# Mutations in an antibody Fv modelled against an XRE family regulator

A loop arginine marks this site on an XRE family transcriptional regulator from Pseudomonadota. The site also includes a leucine-glycine-leucine stretch, acidic and aliphatic helix residues, and a helical arginine. All structures and binding effects described here are computed, and none is measured.

Target sequence: MSNAKKTPRQELAERLRGAREYLGLSQDEVAVAMQLSRPSVTLMESGGRKIEATELDRLAKLYRVSVEYLLSGREPEDTEPKQFAFLARAVKGLSESDVQEVARFAEFLKKSPK

Starting Fv: VH: QVQLQESGPGLVKPSETLSLTCTVSGGSISSSNYYWGWIRQPPGKGLEWIGSILYDGYSYYNPSLKSRVTISVDTSKNQFSLKMNSMTAADTAVYYCARPDGSGLGPLMAILGGPLDYWGQGTLVTVSS VL: QSALTQPPSVSGAPGQRVAISCTGSSANIRLSDRVHWYQQLPRTAPKLLIYGNSNRPSGVPDRFSGSQSGTSASLVITGLQPEDEADYFCQSVDFRNLAGVFGTGTKVTVL

The predicted pose of the binder on its target:
């Protein structure tokens, strides 16, 4: 534990967790959709398991995000409205304090190595 | 008070396309918390979810019907619609529009499983020669 | 794709208690708190009766209650009344097929 900077695998794991939580799915529900065990989904989201290219493509389709977003945290510029669509939907119906918390989470993802 | 009303033909010939419209009154179709769904019920049988849509085009369809179904929204008319191609006798049913309530839900849970708090009266569609 | 299973019918005398089960695969219901129930009176549209397993919308009498445990959900009607004679449907999500699903329906007969 000599460096707090996250690896690409840990960054991917965190984006997977964020996408799942945004959709309101449990790890068990994702496991059903992916035809995987629940422990496999848990390990994907902790960085404890490699994710095969076909699995990553299927997760991207399930979460309706690009593979590029999952790998890098960025969408292609020509998909900008879709890139933030899940955040826009997430803030609707929330209180002002909850909207601020979502906004801080979005800023955290953009600027934090974690 | 929100009201939903289906409109469209009651008789469709085999192989032709069904087109139904649901008119929303007493509320805006452009709400971020409410989704817009189509459900059908063959006479004397149970309910089948066809698909649901949010005003911005976010949509999901029943996989068994997806290849021949399109749901769309016209925000200027406060309406949403159903088109279903290649109708057969098995598609004879009462067709309902309904409103999934997505309040407090993530968008996938809302569109697939939001409670249907308002329903139209239903319109019978018969597929016959 | 997979249906939620309900008994085809249940019956009771006025004032009695009836219970309607709704059963699916463990992934469809067991860990979900999103089971909803609808009442359909003859020749009418369904009406939301219970949402989120156990919540009653405004205007639904407290003799209707819902619960969920494991892979099953239950709708209970206490103090059964003649106007409760209707079809009842549960609703949940099929996470394997990413589809909204309804139960097979239960006819409640008041004797």
């Amino acid at each position: 534990m000599s460096n707090a900077k996250k690896t690409p695998r840990q960054e991917l794991a965190e984006r997977l967790r964020g996408a799942r939580e945004y959709l309101g799915l449990s790890q068990d529900e994702v496991a059903v959709a992916m035809q995987l065990s629940r422990p496999s989904v848990t390990l994907m989201e902790s960085g404890g398991r490699k994710i095969e290219a076909t699995e990553l493509d299927r997760l991207a389709k399930l979460y309706r995000v690009s593979v590029e977003y999952l790998l890098s945290g960025r969408e292609p510029e020509d998909t900008e409205p879709k890139q933030f669509a899940f955040l826009a939907r997430a803030v609707k119906g929330l209180s002002e304090s909850d909207v601020q918390e979502v906004a801080r989470f979005a800023e955290f993802l953009k600027k934090s190595p974690k | 008070q929100v009201q939903l009303q289906e409109s469209g033909p009651g008789l469709v010939k085999p192989s032709e396309t069904l087109s139904l419209t649901c008119t929303v009154s007493g509320g805006s179709i452009s709400s971020s918390n409410y989704y817009w769904g189509w459900i059908r019920q063959p006479p004397g049988k149970g309910l089948e979810w066809i698909g649901s849509i949010l005003y911005d085009g976010y949509s999901y369809y029943n996989p068994s019907l997806k290849s021949r179904v399109t749901i769309s929204v016209d925000t200027s008319k406060n309406q949403f619609s159903l088109k279903m191609n290649s109708m057969t006798a098995a598609d004879t049913a009462v067709y309902y529009c309904a409103r999934p309530d997505g309040s407090g839900l993530g968008p996938l849970m809302a569109i697939l499983g939001g409670p249907l708090d308002y329903w139209g009266q239903g319109t019978l569609v018969t597929v016959s020669s | 794709q997979s249906a939620l299973t309900q008994p085809p019918s249940v019956s009771g005398a006025p004032g009695q208690r009836v219970a309607i089960s709704c059963t699916g695969s463990s992934a469809n219901i067991r860990l979900s708190d999103r089971v909803h129930w609808y009442q359909q009176l003859p020749r009418t549209a369904p009406k939301l009766l219970i949402y989120g397993n156990s919540n009653r919308p405004s205007g639904v009498p407290d003799r209707f209650s819902g619960s969920q445990s494991g892979t099953s959900a239950s709708l209970v009607i206490t103090g059964l009344q003649p106007e409760d004679e209707a079809d009842y449907f549960c609703q949940s999500v099929d996470f394997r097929n990413l589809a909204g699903v309804f139960g097979t329906g239960t006819k409640v007969t008041v004797l």

Numbering is sequential along each chain. The prefixes H: and L: mark the antibody's heavy and light chains, and target residues have no prefix. Each variant is built on and compared with the current lead, initially the starting Fv.

## H:L108V, H:M109K, L:R96S

In CDR-H3, H:Leu108 packs against Leu23 and Leu25, and H:Met109 against Gly24. L:Arg96 in CDR-L3 grazes Val32 and Ala33. Predicted binding is greatly improved, and this variant becomes the current lead. H:Val108 keeps both leucine contacts, L:Ser96 grazes Val32, and H:Lys109 forms a salt bridge with Glu29. This charge pairing plausibly outweighs losses elsewhere, including a hydrogen bond from H:Tyr60 to Arg64, although no mutation is tested alone.

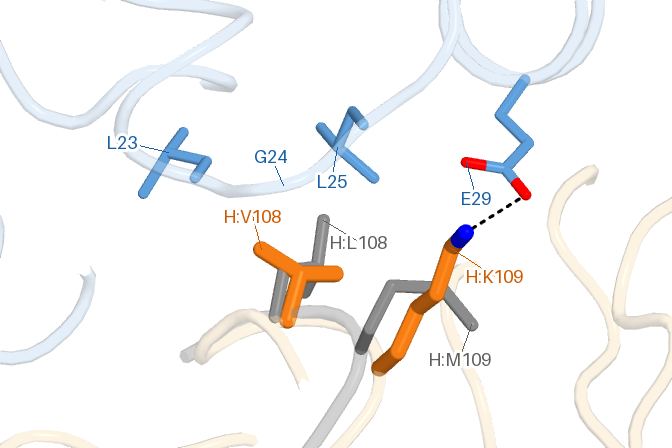
H:L108V and H:M109K beside Leu23, Gly24, Leu25 and Glu29, with old side chains gray, new ones orange and target residues blue. Dashes in these pictures mark polar contacts in a single prediction; the text counts only contacts that most of the models share.

## H:P107W, H:V108M, L:A27W, L:F95K

H:Pro107 contacts Leu23 and Arg89, H:Val108 both leucines, and L:Phe95 Glu29 and Val32, while L:Ala27 brushes Val32. The set is predicted to be strongly deleterious and is discarded. No reliable binding mode emerges. Added bulk and the loss of an aromatic ring may disrupt the hydrophobic fit.

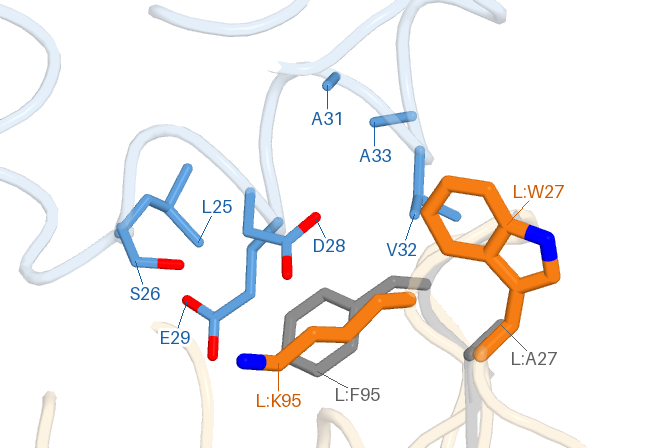
L:F95K and L:A27W near Leu25, Glu29 and Val32, with the variant laid onto the earlier pose.

## H:N33S, H:D56P, H:V108F, L:L31R

H:Asn33 hydrogen-bonds to Lys92, and H:Asp56 forms a salt bridge with Arg89. H:Val108 lies against the leucines, and L:Leu31 against Asp28 and Val32. Predicted affinity is far lower, so the current lead stands. The complex cannot be placed with confidence. Proline cannot pair with Arg89, and phenylalanine may crowd the leucines.

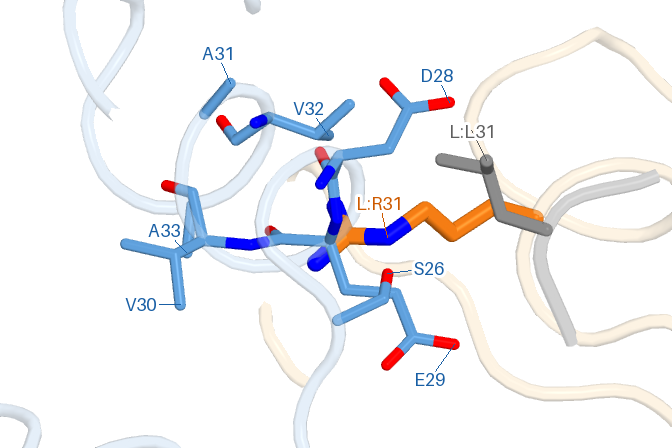
L:L31R near Asp28, Glu29 and Val32, with the variant laid onto the earlier pose.

## H:L54W, H:D56W, H:P107M, L:L31K

H:Leu54 and H:Asp56 in CDR-H2 engage Arg89, H:Pro107 touches Leu23 and Arg89, and L:Leu31 touches Asp28 and Val32. The predicted effect is strongly negative, and none is kept. In a shifted pose, both tryptophans contact Ala88 and Val91, with H:Trp56 also reaching Phe84, Leu87, Val102 and Ala103. H:Met107 makes a backbone hydrogen bond with Leu23, and L:Lys31 retains the old contacts. The extra hydrophobic packing apparently cannot replace the original arrangement around Arg89.

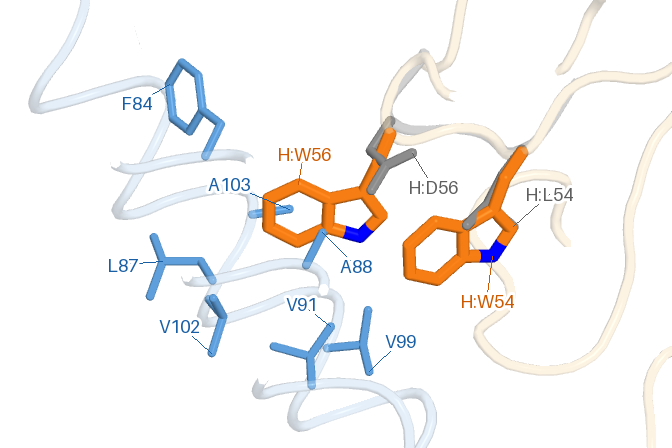
H:D56W and H:L54W near Phe84, Leu87, Ala88 and Val91, with the old binder laid onto the new pose.

## H:L54A, L:R30G

H:Leu54 packs against Arg89, whereas L:Arg30 in CDR-L1 has no stable target contact. The pair is predicted to be beneficial and is carried forward. Neither new residue steadily touches the target, the pose shifts, and H:Tyr58 loses Arg89. The contacts do not explain the gain.

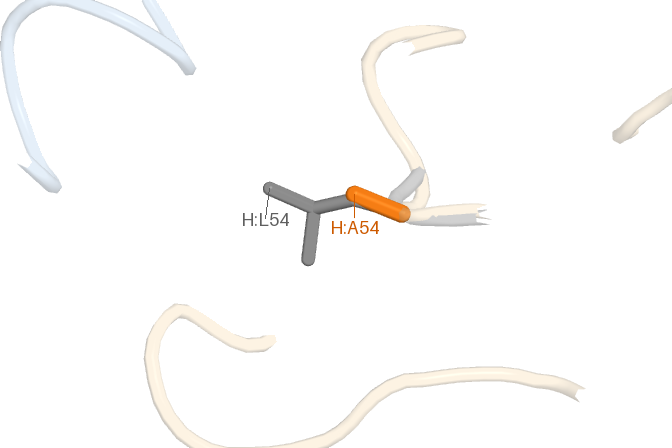
H:L54A, with the old binder laid onto the new pose and no target residue close enough to draw.

## H:Y60W, L:D33S, L:F95Y, L:S96D

H:Tyr60 rests on Arg64, and L:Phe95 on Glu29 and Val32. L:Ser96 skims Val32, and L:Asp33 makes no lasting contact. Predicted binding is sharply reduced, leaving the current lead in place. The model yields no dependable pose. Larger aromatics may fit poorly, and L:Asp96 could be repelled by the acidic helix.

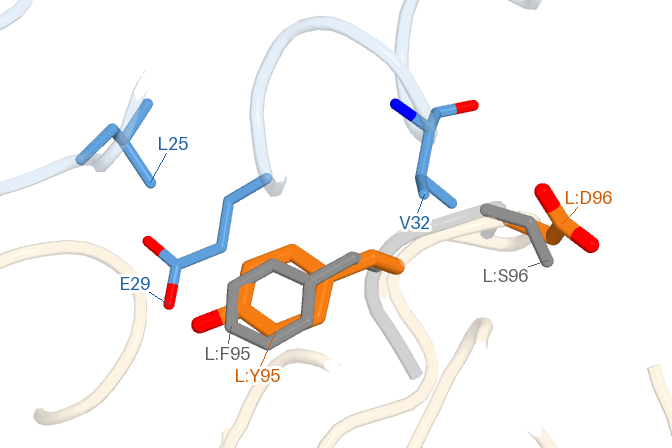
L:F95Y and L:S96D near Leu25, Glu29 and Val32, with the variant laid onto the earlier pose.

## H:Y58F, H:S103R, H:G106K, L:G100A

H:Tyr58 packs against Arg64, and H:Gly106 lightly touches Leu23 and Gly24. H:Ser103 and L:Gly100 lack steady contacts. Predicted affinity is higher, making this the current lead. The pose shifts, and H:Phe58 contacts Leu23, Arg64 and Arg89. H:Lys106 hydrogen-bonds to the Glu21 backbone and packs on Gly24, while the other new residues stay unengaged. Losing the hydroxyl may suit the ring to Leu23, and lysine can reach backbone atoms that glycine cannot.

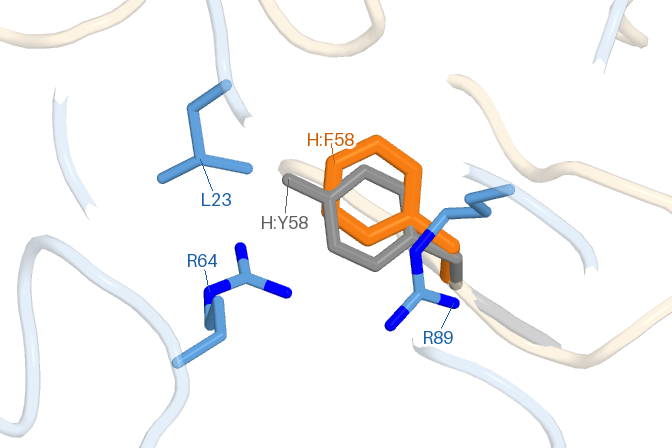
H:Y58F among Leu23, Arg64 and Arg89, with the old binder laid onto the new pose.

## H:Y60N, H:P107Q, L:S96K

H:Tyr60 lies on Arg64, H:Pro107 packs against Tyr22 and Leu23, and L:Ser96 grazes Val32 and Ala33. These mutations are predicted to be very harmful and are dropped. H:Asn60 hydrogen-bonds to Arg64, H:Gln107 keeps its packing and bonds to Arg89, and L:Lys96 remains peripheral. The added hydrogen bonds may not compensate for losing an aromatic face and proline's rigidity.

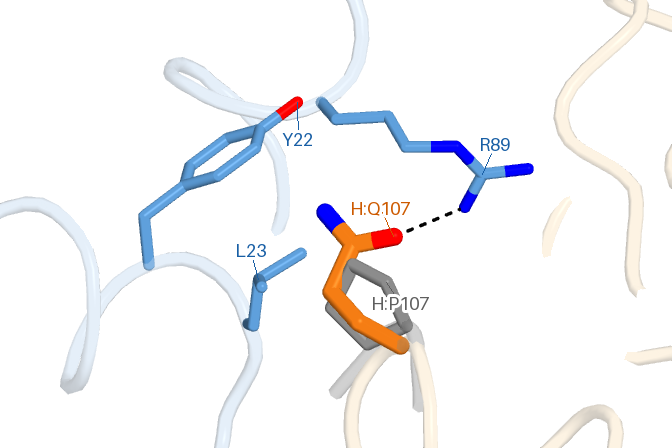
H:P107Q beside Tyr22, Leu23 and Arg89.

## H:S32D, H:F58L, L:L98I

H:Ser32 has no steady partner, H:Phe58 contacts Leu23 and both arginines, and L:Leu98 contacts Leu62. Predicted binding is essentially unchanged, and the current lead is retained. H:Asp32 stays unengaged, H:Leu58 keeps only Arg64, and L:Ile98 adds Ala33. Either the changes offset each other or the ring's extra contacts matter little.

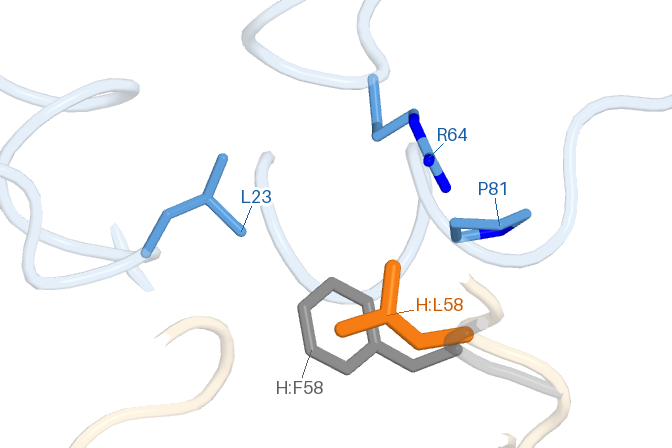
H:F58L near Leu23, Arg64 and Pro81, with the old binder laid onto the new pose.

## H:S32D, H:Y35D, H:S59T, H:Y60I

H:Ser32 and H:Tyr35 in CDR-H1 make no stable contact. Arg64 hydrogen-bonds to the H:Ser59 backbone and packs against H:Tyr60. The combination is predicted to be highly deleterious and is not adopted. Neither aspartate engages, and H:Thr59 preserves the backbone bond. However, H:Ile60 only brushes Arg64 and H:Phe58 loses it, suggesting that packing around this arginine matters.

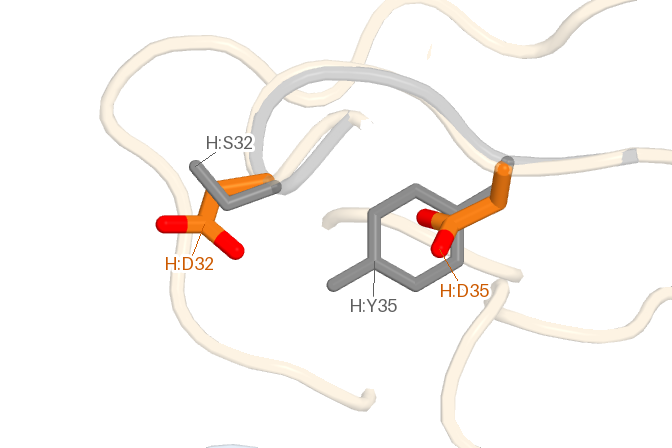
H:S32D and H:Y35D, with the old binder laid onto the new pose and no target residue close enough to draw.

## H:N33Y, H:Y35D, H:Y60D

Of these residues, only H:Tyr60 steadily contacts the target, at Arg64. The predicted effect is negative, so the current lead remains. Both aspartates form salt bridges with Arg64, while H:Tyr33 finds no partner. The pose shifts, adding light-chain contacts with Asp28 and Glu29 but breaking the backbone bonds of H:Ser59 to Arg64 and H:Val108 to Leu23. Charge pairing seems to come at the expense of the wider fit.

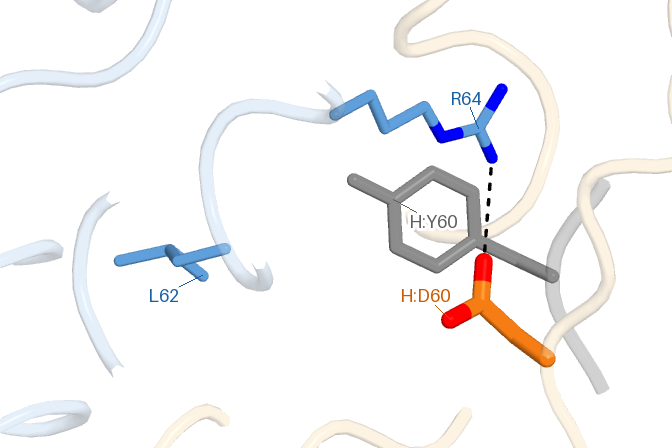
H:Y60D beside Leu62 and Arg64.

## H:S32Q, H:G102W, H:P107Y, L:A27M

H:Pro107 packs against Tyr22 and Leu23, L:Ala27 skims Val32, and H:Ser32 and H:Gly102 have no consistent contacts. Predicted affinity is much lower, and the variant is set aside. In an altered pose, H:Tyr107 keeps only Leu23, L:Met27 packs on Val32, and H:Gln32 and H:Trp102 stay unengaged. Replacing proline and glycine with large rings may distort CDR-H3.

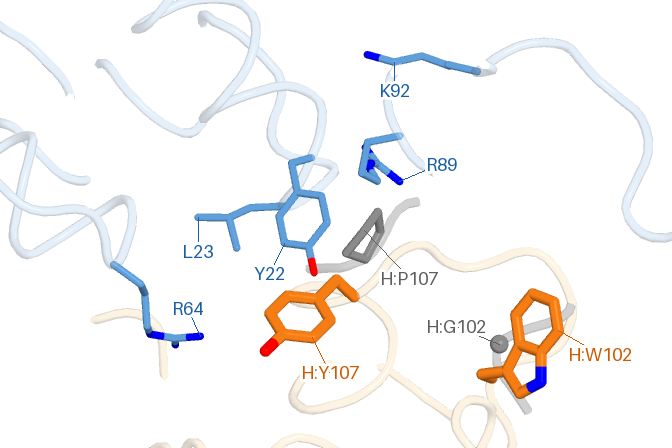
H:P107Y and H:G102W near Tyr22, Leu23, Arg64 and Arg89.

## H:Y35S, H:S59T, H:Y60F, H:K109M

H:Ser59 and H:Tyr60 hold Arg64, and H:Tyr35 has no steady contact. H:Lys109 pairs with Glu29 and hydrogen-bonds to the Gly24 backbone. Predicted binding is greatly reduced, and the current lead is kept. H:Thr59 retains its bond, but H:Phe60 only grazes Arg64, and neither H:Ser35 nor H:Met109 engages. Methionine cannot supply lysine's polar interactions, which likely contributes alongside looser Arg64 packing.

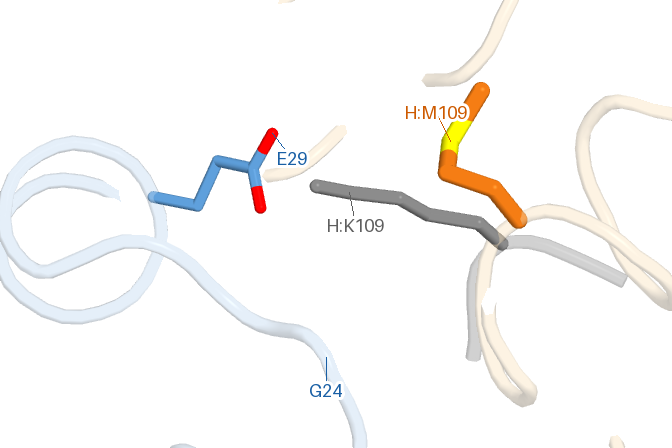
H:K109M near Gly24 and Glu29.

## H:S59Q, H:P107F, H:V108W, H:K109R

H:Ser59 bonds to Arg64 through its backbone, while H:Pro107, H:Val108 and H:Lys109 cover Tyr22 through Leu25 and Glu29. The set is predicted to be severely harmful and is rejected. No trustworthy pose is found. Arginine preserves the charge, so crowding by the adjacent aromatics is a plausible cause.

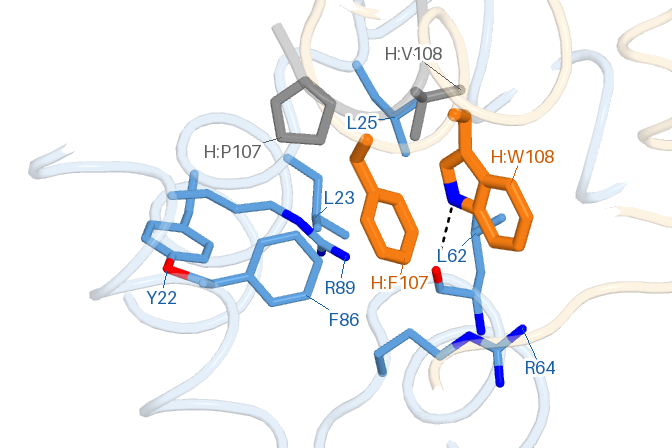
H:V108W and H:P107F near Tyr22, Leu23, Leu25 and Leu62.

## H:F58Y, H:K106G, H:K109M, L:S96K

H:Phe58 contacts Leu23 and both arginines, H:Lys106 Glu21 and Gly24, and H:Lys109 Gly24 and Glu29. L:Ser96 grazes Val32 and Ala33. The predicted effect is strongly negative, and the current lead stays. H:Tyr58 keeps only Arg64, the other new residues touch the target lightly, and H:Val108 loses its backbone bond to Leu23. These heavy-chain reversions suggest that the lysines help seat CDR-H3.

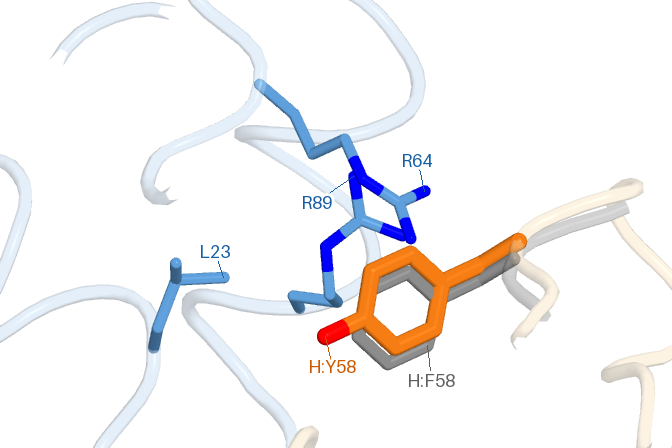
H:F58Y near Leu23, Arg64 and Arg89.

## Final design and site preferences

The best design carries H:L54A, H:Y58F, H:S103R, H:G106K, H:L108V, H:M109K, L:R30G, L:R96S and L:G100A. Its modelled interface is confident, and its predicted affinity is far higher than that of the starting Fv.

Final Fv: VH: QVQLQESGPGLVKPSETLSLTCTVSGGSISSSNYYWGWIRQPPGKGLEWIGSIAYDGFSYYNPSLKSRVTISVDTSKNQFSLKMNSMTAADTAVYYCARPDGRGLKPVKAILGGPLDYWGQGTLVTVSS VL: QSALTQPPSVSGAPGQRVAISCTGSSANIGLSDRVHWYQQLPRTAPKLLIYGNSNRPSGVPDRFSGSQSGTSASLVITGLQPEDEADYFCQSVDFSNLAAVFGTGTKVTVL

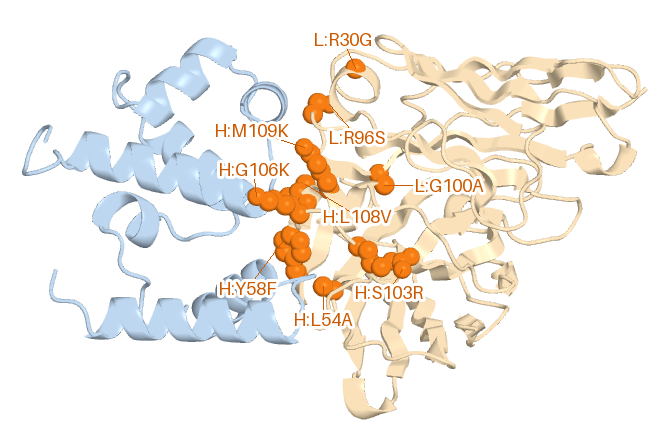
The final complex, with the target pale blue, the binder pale orange and side chains that differ from the start as orange spheres.

The predictions favor a CDR-H3 with compact hydrophobic residues, H:Pro107 and H:Val108, against Tyr22, Leu23 and Leu25. Flanking lysines at H:106 and H:109 reach the Glu21 and Gly24 backbone and the Glu29 carboxylate. In CDR-H2, they favor an acid at H:56 for Arg89, with H:Tyr60, the H:Ser59 backbone and phenylalanine or possibly leucine at H:58 around Arg64. Hydrophobic L:Leu31, L:Phe95 and L:Leu98 complete the interface across Leu25, Glu29, Val32 and Leu62.

The predictions disfavor bulky aromatics at H:107 and H:108, replacing H:Asp56, H:Tyr60 or L:Phe95, positive charge at L:31, and removing the lysines. Because mutations are always combined, these preferences remain inferences about individual positions.